Client: A histidine on a helix of my target sits against the CDR2 loop of a nanobody. The target is a PadR N-terminal domain-containing transcription regulator from Eubacteriales.

Target sequence: MARGKKSDKDSGHSFEDYFKRAASPMLVLYLLSEEPMYVYQMTQELERRSFGVYTLSLLYPVIYRLVDQGYLEEGDKQISPDNRVRQYYRITDAGREYLHSLFPRYLKLHQAVLDIMDAGTDLGGSNR

Starting nanobody: EVQLVESGGGLVQAGGSLRLSCVASGIISTKGFMAWYRQPPGNERDWVATILRDTGGYADSVKGRFTVSRDNAKNTLYLQMNSLEPEDTATYYCWDHKNQIWGQGTLVTVSS

The predicted pose of the binder on its target:
Amino acid sequence: MARGKKSDKDSGHSFEDYFKRAASPMLVLYLLSEEPMYVYQMTQELERRSFGVYTLSLLYPVIYRLVDQGYLEEGDKQISPDNRVRQYYRITDAGREYLHSLFPRYLKLHQAVLDIMDAGTDLGGSNR
Amino acid sequence: EVQLVESGGGLVQAGGSLRLSCVASGIISTKGFMAWYRQPPGNERDWVATILRDTGGYADSVKGRFTVSRDNAKNTLYLQMNSLEPEDTATYYCWDHKNQIWGQGTLVTVSS
Repeated sequence: MARGKKSDKDSGHSFEDYFKRAASPMLVLYLLSEEPMYVYQMTQELERRSFGVYTLSLLYPVIYRLVDQGYLEEGDKQISPDNRVRQYYRITDAGREYLHSLFPRYLKLHQAVLDIMDAGTDLGGSNR
Repeated sequence: EVQLVESGGGLVQAGGSLRLSCVASGIISTKGFMAWYRQPPGNERDWVATILRDTGGYADSVKGRFTVSRDNAKNTLYLQMNSLEPEDTATYYCWDHKNQIWGQGTLVTVSS
């Protein structure tokens, strides 16, 4: 079996899948910089804060990788407000440092995309 | 509506220290990202430091020498710069992500 062979799921047909794979680590770190959360809670916050745009994220692989990298750690299992036993996660000091490095890098890449798409346009006032 | 005004720049000898201030004339987010950037003469703006609530992050070139902080009561973001080097010479800009605004910049010149 080819390890890491996710080509069927990673066929390249979903722009959203590629984008979420890239962006979700930063967003998870940001949410957990506010407070510890369980996975379903993080999923709901992503959807709520994005007004429905950021839905159906596959967060478990992201979270497990961030834990393995030392950016998150498992917290206590606790009874959540909906009266269920949940595994909470928390950001580590290394995770906070990583988050701070990711955000300006994201902003730089985002601006670069906009600049490329505005190249050759010389319209007054409305051009960035 | 919101404006950011940096101050505290000037001429300093290598090894010296400066403290920059960024005062906001309106409401800035105490929960969101704010940042310091710098633009060396003839170059692009480079990230220097980020603050999110009470935690800061730093570019490798300034880590250990610069400290970002904020005073919410004074609506002010600070950058403490120690052990300054000639390569730190730049115009320093404050950035507020919530409002998507820059300050006017303050010039720091580090002489050898």

How do they meet?

Consultant: Every structure and binding verdict here comes from computation, with no measurement behind it. Numbering runs sequentially along each chain, without an antibody scheme. Your histidine is H100, contacted by binder W47, T50, T55 and G57. Binder F33 rests against target Y30, L99 and F103, while binder R53 and K63 form salt bridges with target E34 and E97, respectively.

Client: Could R53G cost the binder some of its grip on the target?

Consultant: No, the predicted grip stays about as before. Glycine gives up this CDR2 position's packing and salt bridge with target E34. The pose shifts, bringing binder F33 against target H100 and binder W102 against target G125 and S126, which may offset the loss. The starting design remains the parent, the running best on which each step builds.

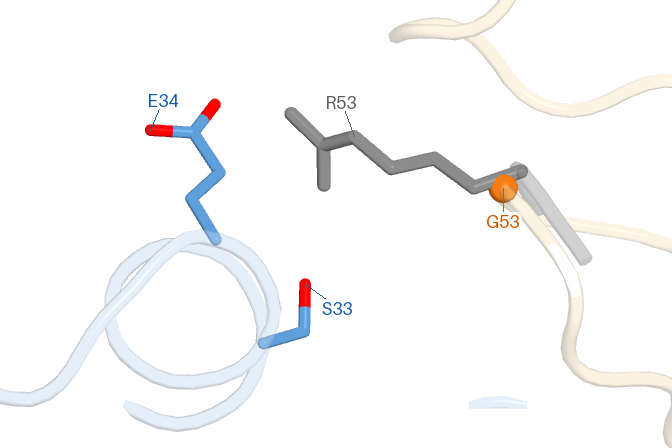
R53G near target S33 and E34, with the old side chain gray, the new one orange and target residues blue. In every panel, a dashed line is a polar contact in that particular model; the text follows the consensus of the predictions, so the two can differ.

Client: Explain how R53T changes binding.

Consultant: It sharply erodes predicted binding and is dropped. Arginine's pairing with target E34 is gone, and the binder has no reliable placement. Since glycine is tolerated, lost charge alone cannot explain this; threonine's branching near the backbone may suit the loop poorly.

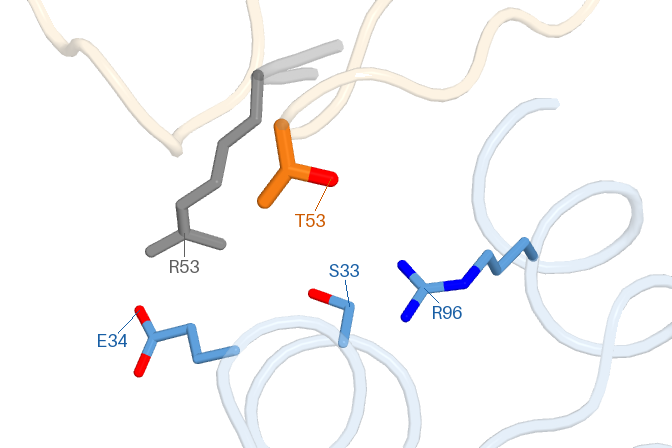
R53T with target S33, E34 and R96.

Client: Comment on whether H97F favours or disfavours binding.

Consultant: It favours binding in the prediction and gives us a new parent. This CDR3 position lies against target F103 both before and after. The partner is unchanged, so the likely gain is that a nonpolar ring suits that phenylalanine better than polar histidine does.

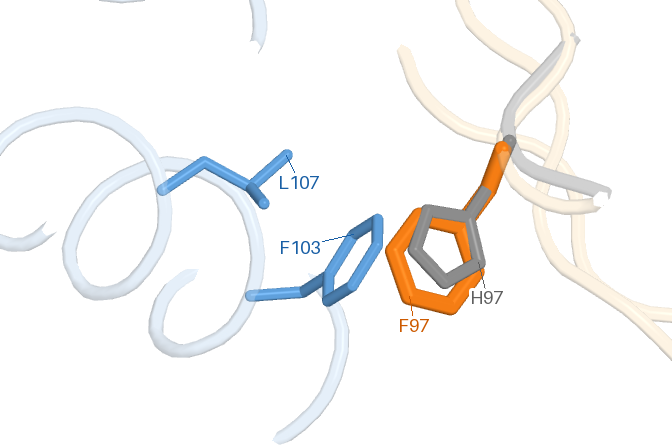
H97F beside target F103 and L107.

Client: Could F33Y loosen the binder's hold?

Consultant: Yes, the modelled hold loosens, so we keep the parent. In CDR1, phenylalanine touches target Y30, L99 and F103, whereas tyrosine retains only F103. The added hydroxyl may be awkward to bury in this largely hydrophobic patch, displacing the ring.

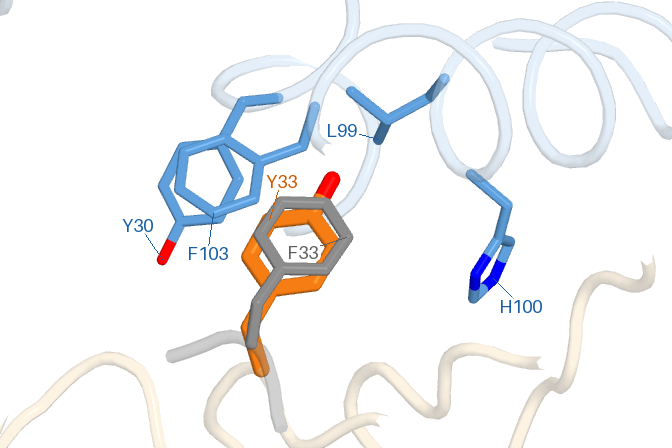
F33Y among target Y30, L99, H100 and F103.

Client: Briefly, how does R53F change binding?

Consultant: It leaves predicted binding about as is. In this parent, arginine lies against target E34 without the earlier salt bridge. Phenylalanine touches both target S33 and E34, but binder F33 loses target Y30. Those changes may cancel, and the parent stands.

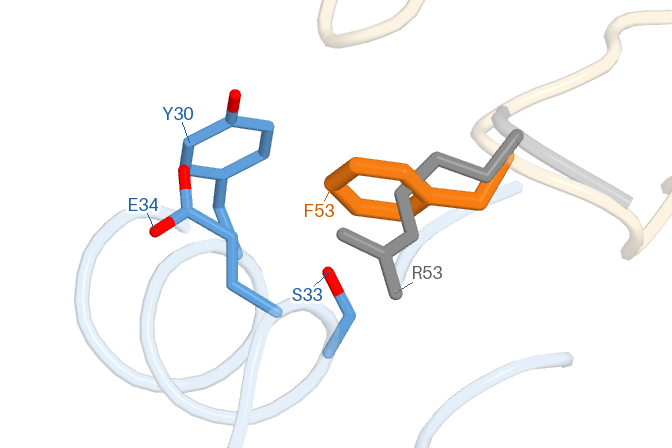
R53F with target Y30, S33 and E34.

Client: Does G57T favour or disfavour binding?

Consultant: It strongly disfavours computed binding, so glycine stays. The backbone of this CDR2 glycine hydrogen-bonds to target H100, while the threonine variant finds no convincing bound arrangement. A side chain here may crowd the histidine or bend the backbone away from it.

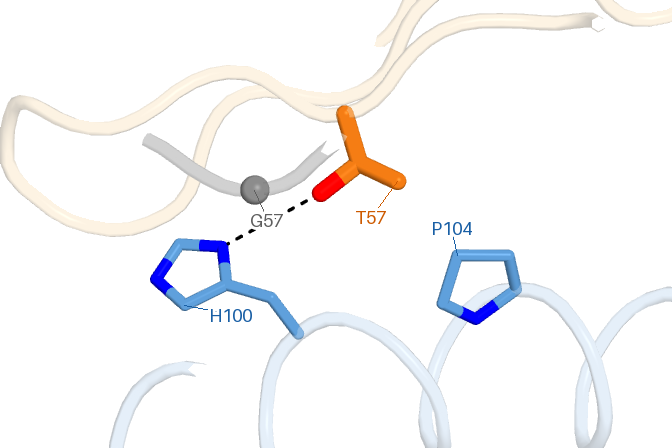
G57T near target H100 and P104.

Client: Could Q100Y cost the binder some grip?

Consultant: Yes, the grip is predicted to loosen, and the substitution is set aside. The binder's CDR3 glutamine has no lasting target contact. Tyrosine reaches target L123, and binder F33 gains target H100, but binder W95 trades its contact with target F103 for G124. Giving up that aromatic pairing may cost more than the new contacts repay.

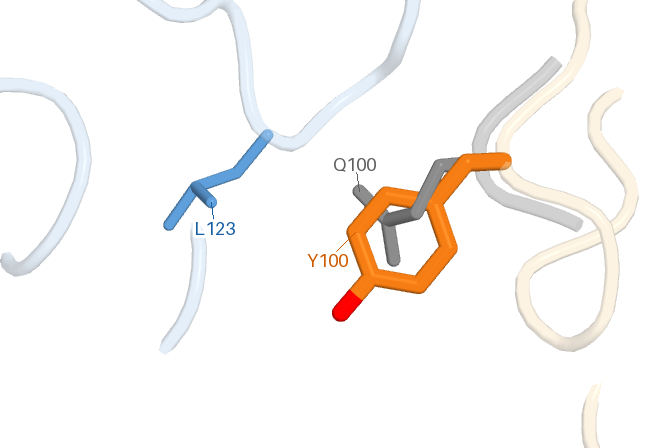
Q100Y beside target L123.

Client: Explain briefly what L52E does to binding.

Consultant: It severely erodes modelled binding, so leucine is retained. This CDR2 residue leans on target Y30; with glutamate, no trustworthy complex emerges. Placing a negative charge against an aromatic ring, with acidic target E34 nearby, is plausibly a poor exchange for hydrophobic packing.

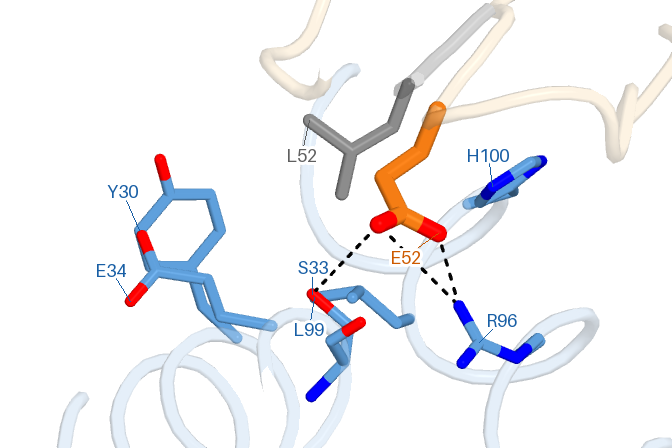
L52E with target Y30, S33, E34, R96, L99 and H100.

Client: Comment on whether T50Y helps or hinders binding.

Consultant: It greatly hinders predicted binding and is not kept. In the parent, this CDR2 threonine hydrogen-bonds to target H100 through both backbone and side chain. The tyrosine variant cannot be placed with confidence. It still offers a hydroxyl, but on a ring probably too large for the space.

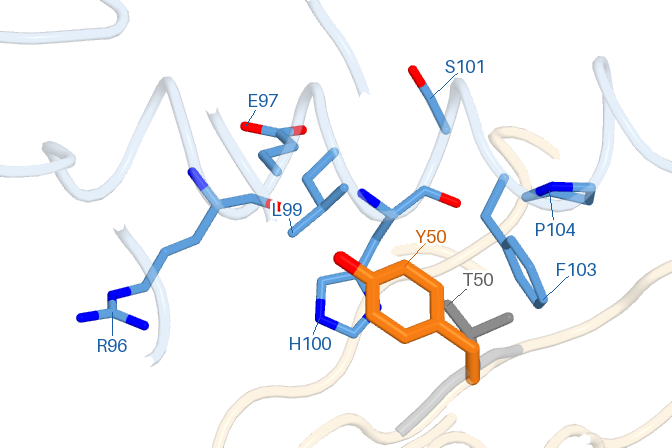
T50Y laid onto the parent's pose, with target H100 and its neighbours R96, E97, L99, S101, F103 and P104.

Client: Could Q100V weaken the grip on the target?

Consultant: Yes, the expected grip weakens, and glutamine stays. Valine only grazes target L123, where glutamine has no steady partner. Binder F33, R45 and W47 pick up target H100, N127 and S101, respectively, yet binder W95 again loses target F103. Both substitutions at this position share that loss, which suggests it matters.

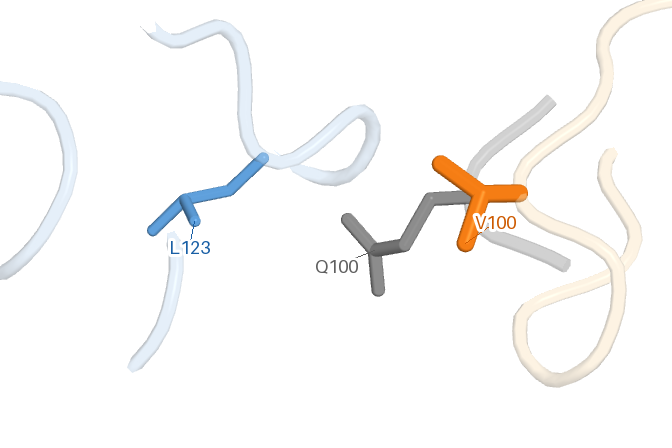
Q100V beside target L123.

Client: How does F97Y change binding?

Consultant: It erodes predicted binding badly, so the parent is unchanged. Phenylalanine sits against target F103, but adding a hydroxyl leaves the binder without a dependable pose. As with the original histidine, polarity seems unwelcome here, though the contacts do not explain why the penalty is so large.

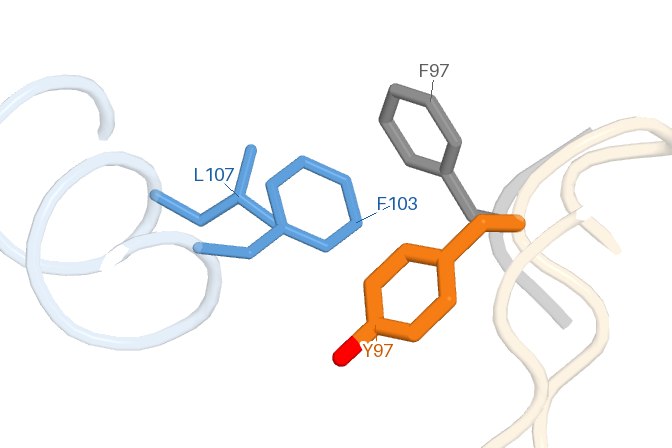
F97Y near target F103 and L107.

Client: Is G32R favourable or unfavourable for binding?

Consultant: It is computed to be unfavourable, and glycine remains. Neither residue makes a persistent target contact from this CDR1 position, so the contacts offer no explanation. One possibility is that glycine helps the loop position neighbouring binder F33.

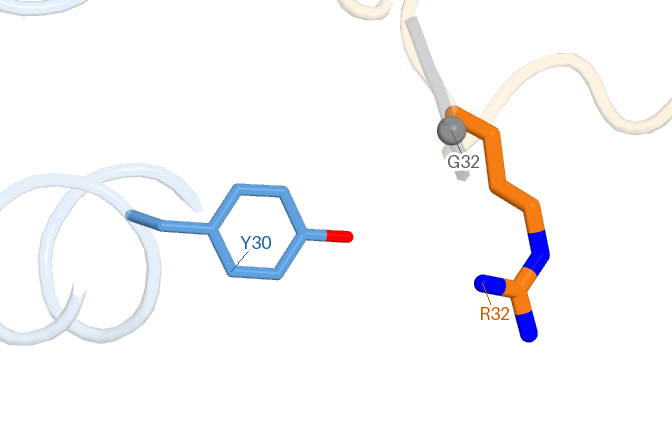
G32R with target Y30.

Client: Could F97M cost the binder some of its hold?

Consultant: No, the predicted hold stays much the same. Methionine meets target F103 as phenylalanine does, while binder F33 gains target H100 and loses Y30. This suggests that binder position 97 needs a nonpolar side chain more than a ring. With no clear gain, the parent keeps phenylalanine.

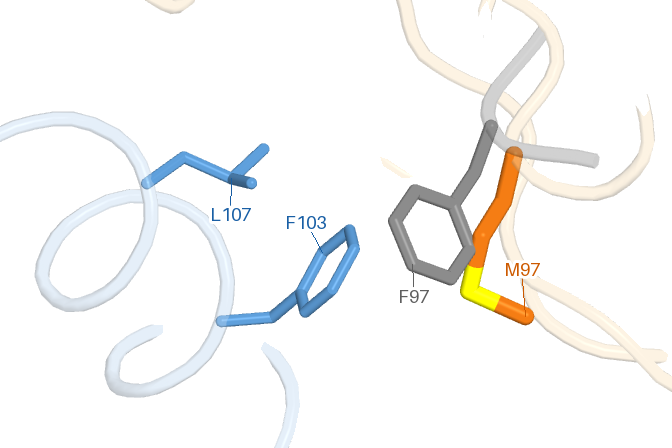
F97M beside target F103 and L107.

Client: Explain briefly how F33S alters binding.

Consultant: It erodes modelled binding heavily and is discarded. The ring that spans target Y30, L99 and F103 is removed, and the binder's placement becomes uncertain. A small, polar serine probably leaves that hydrophobic surface uncovered.

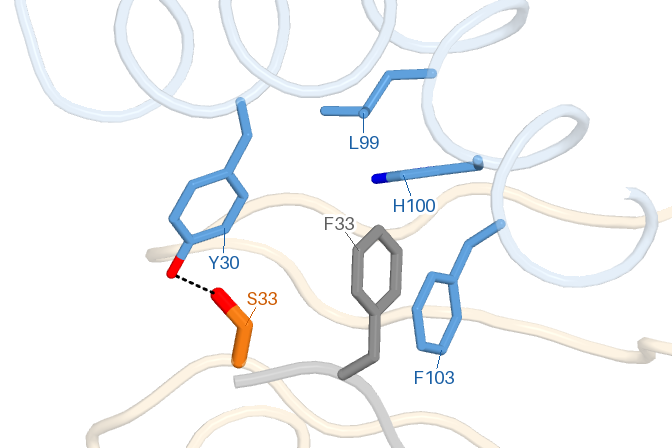
F33S among target Y30, L99, H100 and F103.

Client: Comment on whether T55D favours or disfavours binding.

Consultant: It favours predicted binding and joins H97F in the parent. Like threonine, aspartate at this CDR2 position rests against target R96 and hydrogen-bonds to target H100 through backbone and side chain. Binder R53 also gains hydrogen bonds to the backbone and side chain of target S33. Those bonds, and a negative charge beside positive R96, may account for the improvement.

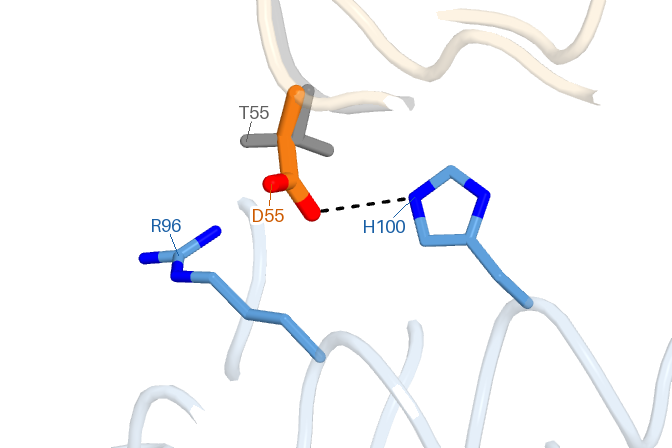
T55D with target R96 and H100.

Client: Could F33W cost the binder some of its grip?

Consultant: No, the predicted grip tightens, and the substitution is carried forward. Tryptophan keeps phenylalanine's contacts with target Y30, L99 and F103 and adds H100. Its broader ring system probably fills the patch more completely, without tyrosine's projecting hydroxyl.

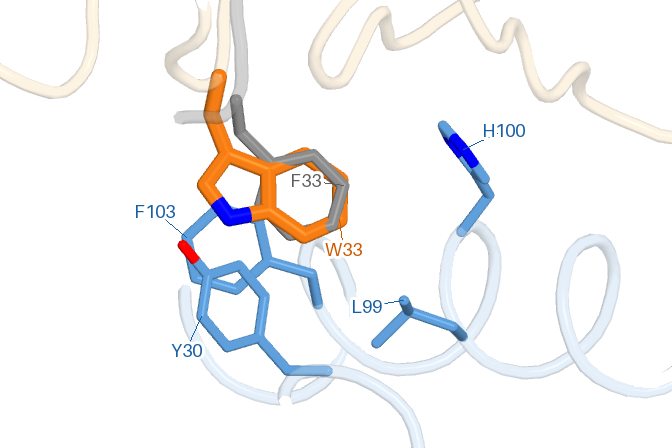
F33W among target Y30, L99, H100 and F103.

Client: Which design comes out best overall?

Consultant: H97F+T55D+F33W, which is predicted to bind far better than the starting nanobody and has a confidently modelled interface.

Final sequence: EVQLVESGGGLVQAGGSLRLSCVASGIISTKGWMAWYRQPPGNERDWVATILRDDGGYADSVKGRFTVSRDNAKNTLYLQMNSLEPEDTATYYCWDFKNQIWGQGTLVTVSS

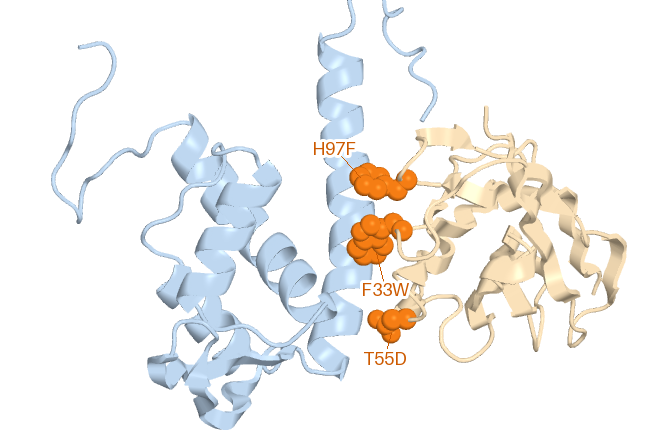
The whole final complex, with the target pale blue, the binder pale orange and the side chains changed by H97F+T55D+F33W as orange spheres.

Client: So what does this target want from a binder?

Consultant: The predictions favour hydrophobic cover over target Y30, L99, F103 and L107. That means a large aromatic at binder position 33, with tryptophan the best tried, leucine at 52, and phenylalanine or methionine at 97. Binder W95 is best kept against target F103 and L107, and framework W47 against target H100, S101 and P104.

Around target H100, they favour compact hydrogen-bonding partners: binder T50, the backbone of G57, and D55, which also lies against target R96. Binder position 53 is more permissive, since glycine and phenylalanine roughly match arginine, although threonine fares very poorly.

On the binder, the predictions argue against tyrosine at 33 or 97, serine at 33, a negative charge at 52, added bulk at 50 or 57, and arginine at 32. They also discourage reaching for target L123 from binder position 100 when that comes at the expense of binder W95's contact with target F103.